Client: The target is a dienelactone hydrolase family protein from Microbacteriaceae.

Target sequence: MTDAASTPVWSPSLAELTERVPLPAGADIQMGPVLYDHAGTELEGLLARDASARGRRPAVVVVHDWFGVGGHVAARIQMLARLGYVAFAADVYGRDVRPGPVDAAEVAGAYYADLPLMRARVRAAIDRVAAEPDVDPRASPSWGTASAGAPPSRSPARAPR

Starting minibinder: MSEEKVKMVIITVRFYSPKSGYVYFNENFIVLSNTLDEKEIRKKLEKLAEIEFEDFKEFDDDDDDLKGIKIEFERI

In silico complex, binder last:
Amino acid sequence: MTDAASTPVWSPSLAELTERVPLPAGADIQMGPVLYDHAGTELEGLLARDASARGRRPAVVVVHDWFGVGGHVAARIQMLARLGYVAFAADVYGRDVRPGPVDAAEVAGAYYADLPLMRARVRAAIDRVAAEPDVDPRASPSWGTASAGAPPSRSPARAPR
Amino acid sequence: MSEEKVKMVIITVRFYSPKSGYVYFNENFIVLSNTLDEKEIRKKLEKLAEIEFEDFKEFDDDDDDLKGIKIEFERI
């Protein structure tokens, strides 16, 4: 897949979904992969933002479903960017780990069984997006009291799109 | 400007059956903001959750018992 910082080519069902949040007048939503590291594991998240917007804006980090960083979470962050956020899809699994229906439950289950790792991967994504120049806040939050780090969000009954 | 607190909110969206309690969809949004406006964030993300709920019913599942949306905010 190319690393173009532009609107992806959506499947028909995902194209319809994203259009339910209208593109604001004059908006220029740019979306592209972001490589980052956690403890030597290469991660590939996805970043969406309105390149026409000025100033700092809140960021929203979304954790992908059981199938990893794919079309559904990409559509979600497109819609969040249309709502005015700098939106980032965290990669919990690692670059190139995008299981299909046969393997998805087992892959996701490893993170349910290792919540410290899950939380660390979410923290890495938070730190990564907080470093973006148009994100407010600039500094990472204190994790000393934080309990964030929920497992990947999709029920196993839902097929990948 | 100099000592603004960094705020983080976890927002959990669940689609579920009130009848059985089964959770069909669970999504977390981690919002980072120096000037957290919880009411505005809630309004925008509730709109997004409704959009996703209608898509979920159309695309994935024809279960007549899927009627519950639950949105929870956890401050950190």

Consultant: All structures and binding effects here are predictions, so experiments might show something different.

Client: The first candidate is Y24F/E27N/V31T. What happens?

Consultant: Binder Glu27 forms a salt bridge with target Arg76, Val31 grazes target Ala59 and Val60, and Tyr24 has no lasting contact. Predicted affinity falls sharply. No reliable bound arrangement emerges. Losing the bridge may contribute, but the three swaps cannot be separated.

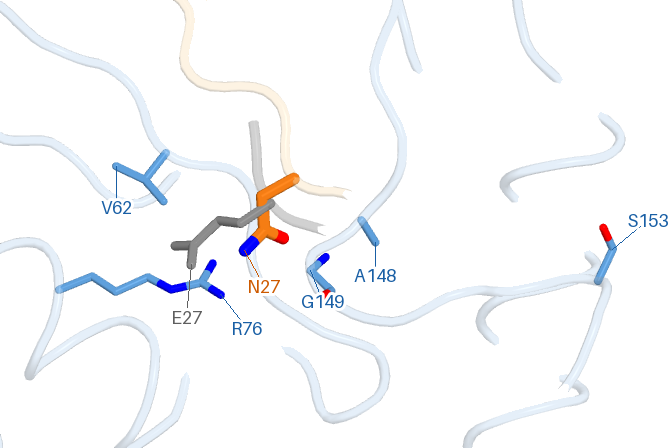
E27N near target Val62, Arg76 and Ser153, with the old side chain gray, the new one orange and target residues blue. The close-ups each come from a single predicted structure, whose polar contacts are dashed; the text counts only contacts that most of the models share.

Client: What about D60N on the starting design?

Consultant: Asp60, in a binder loop, has no regular partner on the target. Predicted binding is reduced. Asn60 brushes target Ala157 and Arg158, while binder Glu52 loses its bridge to Arg158 and Leu32 leaves target Pro141, suggesting an indirect cost.

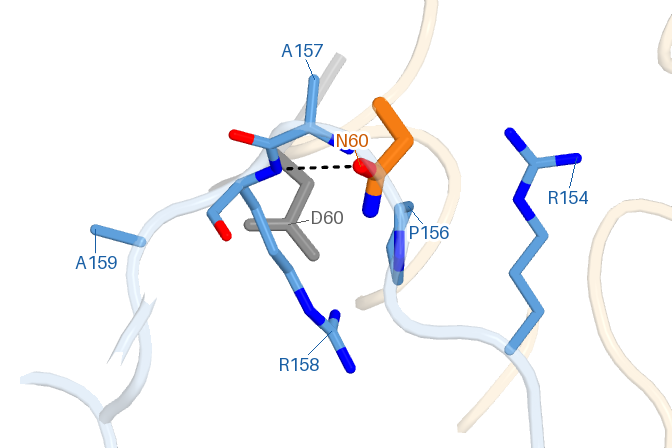
D60N beside target Pro156, Ala157 and Arg158.

Client: And L32I/S33I/E52L?

Consultant: In the binder's second strand, Leu32 pairs backbones with target Ala59 and meets Ile126, Pro137 and Pro141, while Ser33 rests on target Pro58. Binder Glu52 bonds with target His72, Arg76 and Arg158. Predicted binding is greatly reduced, with no dependable placement. Two adjacent beta-branched residues may fit this strand poorly.

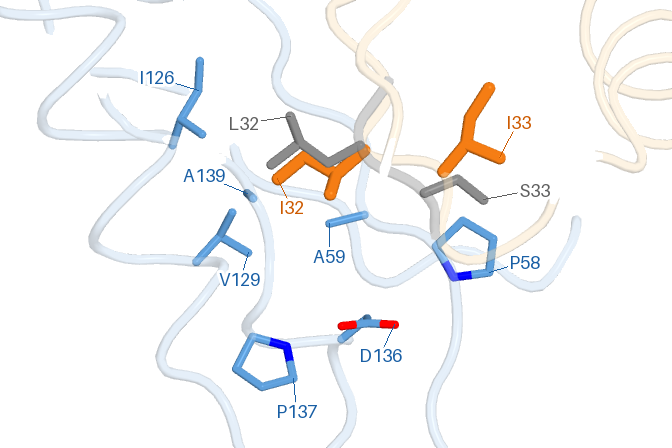
L32I/S33I among target Pro58, Ala59, Ile126 and Pro137.

Client: How does F59K/I76L fare?

Consultant: Binder Phe59 lies against target Arg161, and the binder's terminal Ile76 against target Ala146 and Ala148. Predicted binding is essentially unchanged. Lys59 finds no stable partner and Leu76 moves to target Trp143, so the original contacts seem dispensable. Neither swap is kept.

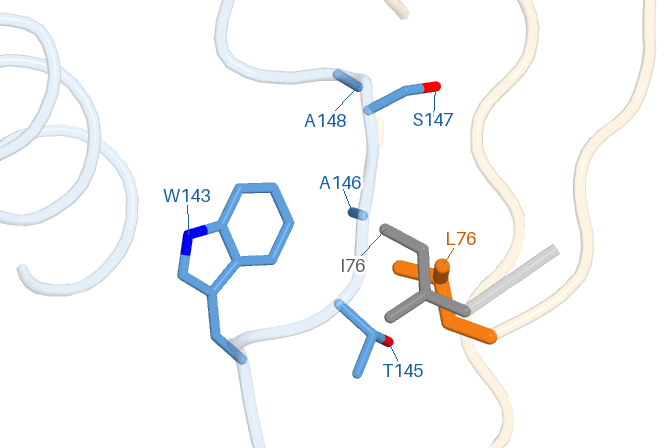
I76L near target Trp143, Ala146 and Ala148.

Client: What does S33V/I51F do?

Consultant: Binder Ser33 touches target Pro58, and Ile51, in the binder's helix, touches target Arg20. There is a steep fall in predicted affinity, and no trustworthy complex to inspect. Branching at position 33 is again a suspect, although the bulkier Phe51 could also be responsible.

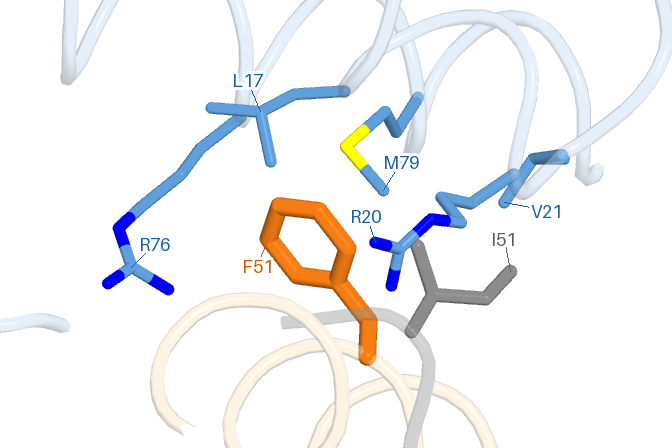
I51F with target Arg20, Val21 and Met79.

Client: Next is I41T/L45F.

Consultant: Both sit in the binder's helix, where Ile41 only skims target Tyr85 and Leu45 only skims target Leu80. Predicted affinity rises substantially. Phe45 nestles against target Val60, Leu80 and Tyr85, while Thr41 stays marginal. The larger ring probably fills a hydrophobic patch that leucine hardly reaches, though neither swap is tried alone. This becomes the best design so far.

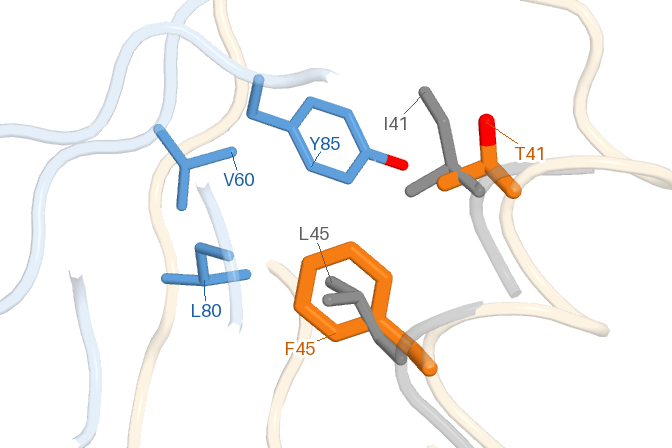
I41T/L45F beside target Val60, Leu80 and Tyr85.

Client: Building on that, what of E27H/F45L/E52H?

Consultant: Both binder glutamates form salt bridges with target Arg76, and Phe45 covers that hydrophobic patch. Predicted binding is much reduced. His27 scarcely reaches Arg76, His52 touches it without a bridge, and Leu45 just grazes target Leu80. Giving up the ring and both charge pairs together likely explains it.

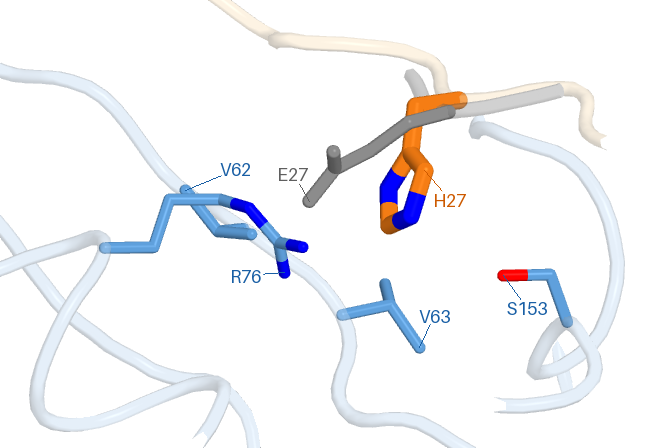
E27H near target Val63, Arg76 and Ser153.

Client: And N34D/I51T?

Consultant: Binder loop residue Asn34 rests on target Pro137, and Ile51 on target Arg20. Predicted affinity falls. The binder shifts, with Thr51 contacting target Arg20 and Met79, and Asp34 sitting beside target Asp136. Repulsion between those two acids is a plausible cause.

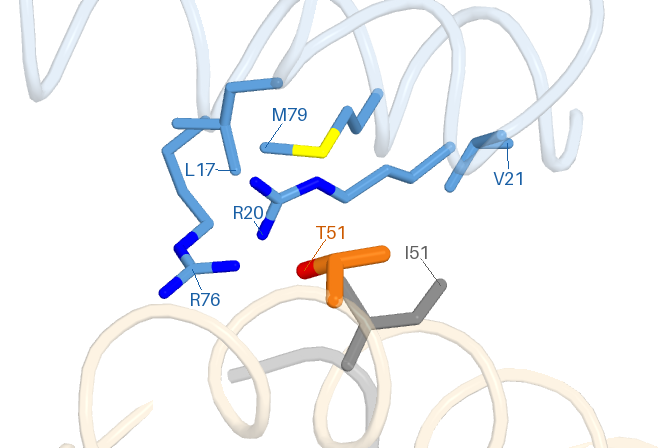
I51T with target Leu17, Arg20 and Met79.

Client: What comes of M8F/K47I/E54D?

Consultant: Met8, in the binder's first strand, meets target Trp143; its helix residues Lys47 and Glu54 brush target Pro22 and Arg20, respectively. Predicted binding holds about level. Phe8 reaches target Ile126 and Pro141, and Asp54 bridges to Arg20, but binder Val6 and Asn28 lose packing, perhaps cancelling any gain. The swaps are dropped.

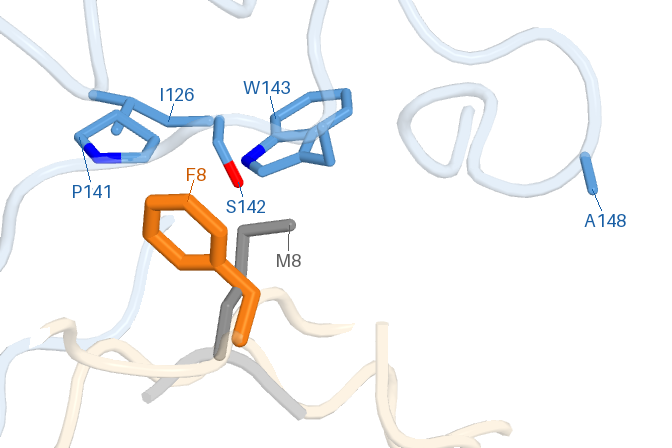
M8F among target Ile126, Pro141 and Trp143.

Client: What about D62E alone?

Consultant: Binder Asp62 is a loop residue without a consistent target contact. Predicted affinity stays about the same. Glu62 finds no partner either, which is probably why its extra length matters little. It is not adopted here.

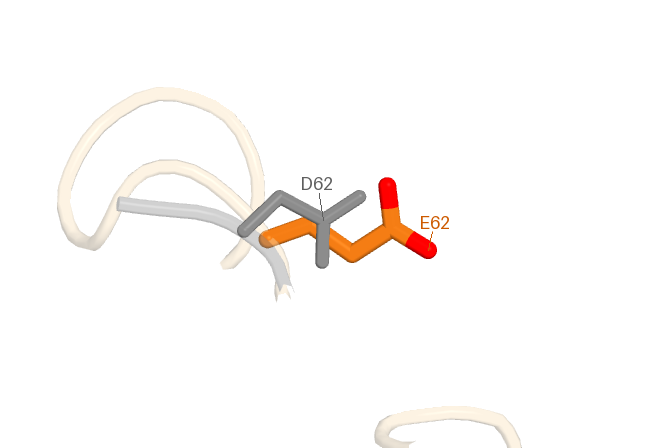
D62E, with no target residue near enough to draw.

Client: And N28I?

Consultant: Asn28, in the binder's second strand, leans on target Ala150. Predicted binding is effectively unchanged. Ile28 only skirts target Val61, Val62, Val63 and Ser153, apparently burying too little surface to help. Asparagine stays.

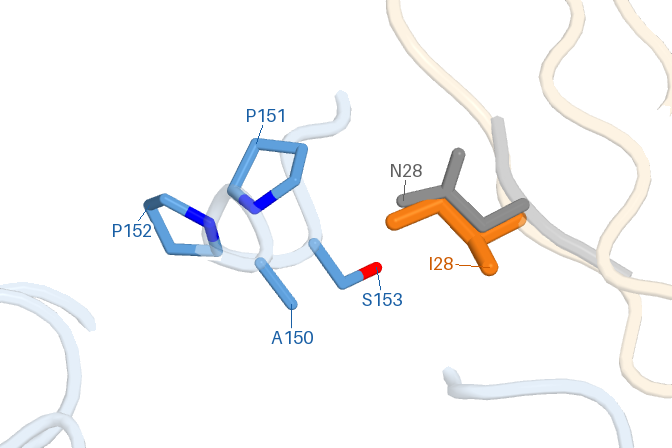
N28I beside target Ala150, Pro151, Pro152 and Ser153.

Client: How about D55E/D60K?

Consultant: In the binder's helix, Asp55 touches target Leu17 and bridges to Arg161; binder Asp60 grazes target Arg158. Predicted affinity hardly moves. Glu55 keeps the Leu17 contact but loses the bridge, and Lys60 remains peripheral, so that bridge appears optional. Neither swap carries forward.

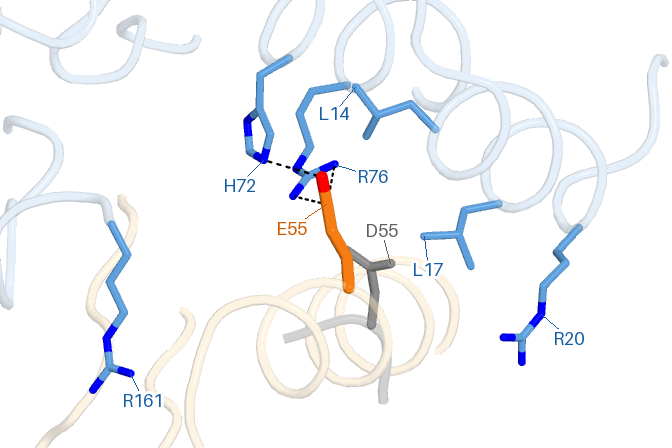
D55E near target Leu17, Arg20 and Arg161.

Client: What happens with F29V/N34W/T41V?

Consultant: Phe29 projects from the binder's second strand onto target Val60, Val62, Arg76 and Leu80. Binder Asn34 meets target Pro137, and Thr41 skims target Tyr85. Predicted binding is severely reduced. The binder repositions, and Val29 retains only Val62. Trp34 gains contacts around target Pro58, but these seemingly cannot replace the ring at position 29.

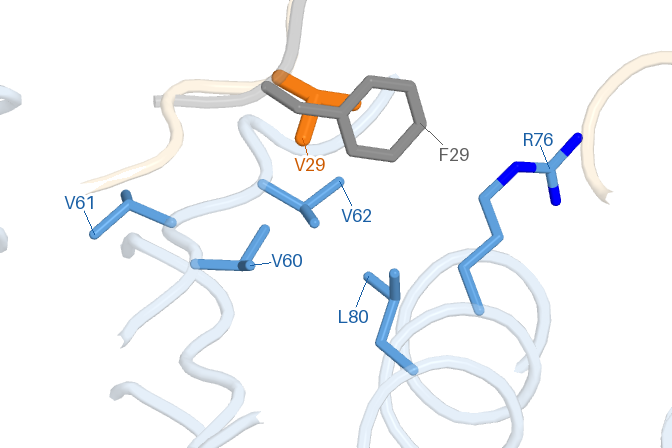
F29V with target Val60, Val62, Arg76 and Leu80.

Client: And the candidate Y24R/F29Y/D62E?

Consultant: Binder Phe29 has those same four partners, while Tyr24 and Asp62 have no steady ones. Predicted binding is improved, making this the best design so far. Tyr29 preserves the ring's packing and adds a hydrogen bond to target Arg76. That makes it the likeliest contributor, since Arg24 and Glu62 remain unengaged, but it is not tested separately.

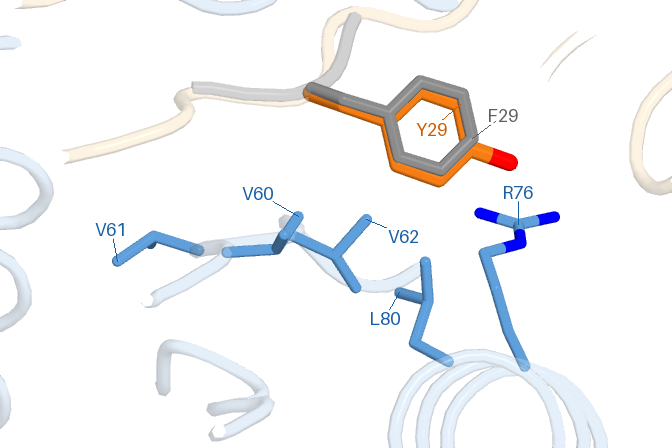
F29Y with target Val60, Val62, Arg76 and Leu80.

Client: From there, what does K44R/F45R do?

Consultant: Binder Lys44 hydrogen-bonds to the backbone of target Leu83 and lies against Leu83 and Tyr85. Binder Phe45 covers target Val60, Leu80 and Tyr85. Predicted affinity falls a long way. The binder shifts, and although Arg44 keeps the hydrogen bond, Arg45 loses the packing and approaches target Arg76. An uncovered hydrophobic patch and charge repulsion probably both hurt.

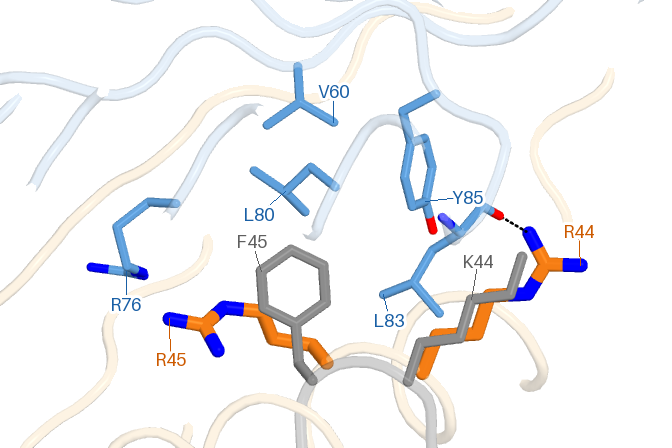
K44R/F45R among target Arg76, Leu80, Leu83 and Tyr85.

Client: What about E3L/E58L/E62D?

Consultant: Binder loop residues Glu3 and Glu62 lack lasting contacts, and Glu58, in the helix, just reaches target Arg20. No real change appears in predicted binding. None of the replacements engages the target, suggesting these positions contribute little. The candidate is set aside.

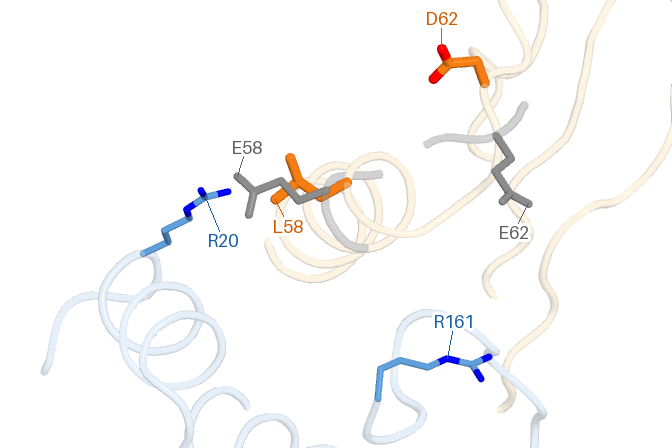
E58L/E62D with target Arg20 and Arg161.

Client: And E54M?

Consultant: Binder Glu54 makes glancing contact with target Arg20. Predicted affinity is much the same. Met54 also only grazes Arg20, apparently finding no hydrophobic site to fill, so glutamate remains.

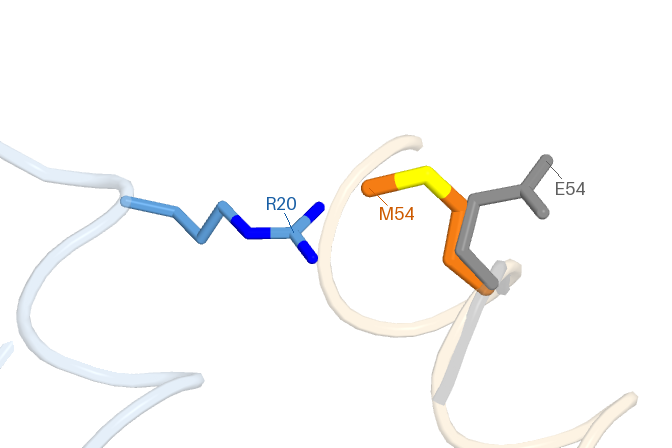
E54M beside target Arg20.

Client: What does E52L do by itself?

Consultant: Glu52, in the binder's helix, lies along target Arg76 and forms a salt bridge with it. Predicted affinity rises, and the swap is kept. Leu52 still touches Arg76 and also reaches target Leu17 and Met79. Nonpolar packing seems worth more here than the bridge, perhaps because binder Glu27 still pairs with that arginine. This also points to the strand swaps as the likelier problem in L32I/S33I/E52L, though the surrounding design differs.

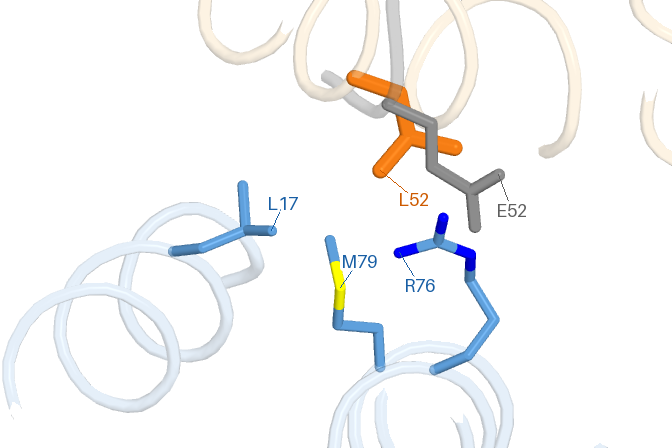
E52L among target Leu17, Arg76 and Met79.

Client: Which design is best overall?

Consultant: The one carrying Y24R/F29Y/I41T/L45F/E52L/D62E. Its predicted binding is greatly improved over the start, and its interface is modelled with confidence.

Final sequence: MSEEKVKMVIITVRFYSPKSGYVRFNENYIVLSNTLDEKETRKKFEKLAEILFEDFKEFDDEDDDLKGIKIEFERI

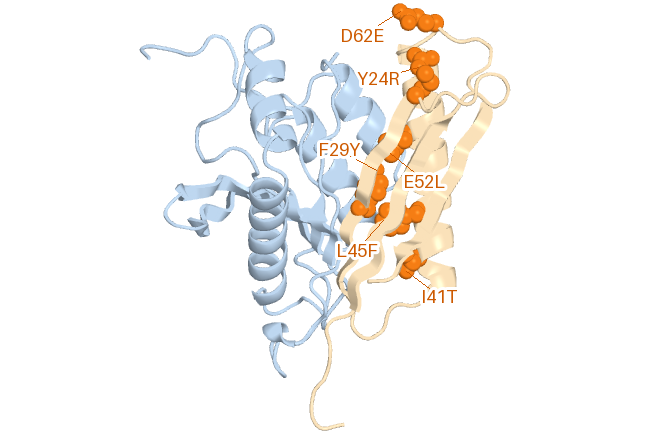
The final complex, with the target pale blue, the binder pale orange and side chains that differ from the start as orange spheres.

Client: So what does this target want from a binder?

Consultant: The predictions favor a paired strand backed by hydrophobic packing. Binder Ile30 and Leu32 make backbone hydrogen bonds with target Val61 and Ala59. Aromatic rings at binder positions 29 and 45, tyrosine and phenylalanine in the best design, cover target Val60, Val62, Leu80 and Tyr85. Leucine at binder position 52 extends that packing to target Leu17 and Met79. Around this core, the best design retains Glu27 paired with target Arg76, Lys44 bonded to target Leu83, and Ile51 against target Arg20.

The predictions argue against smaller side chains at binder positions 29 and 45, positive charge at 45, an acid at 34 and beta-branching at 33, although each warning comes from combined swaps. Changes at peripheral binder positions such as 54, 58, 59 and 62 bring little expected gain, and D60N shows that even a residue without a steady contact can lower predicted affinity when swapped.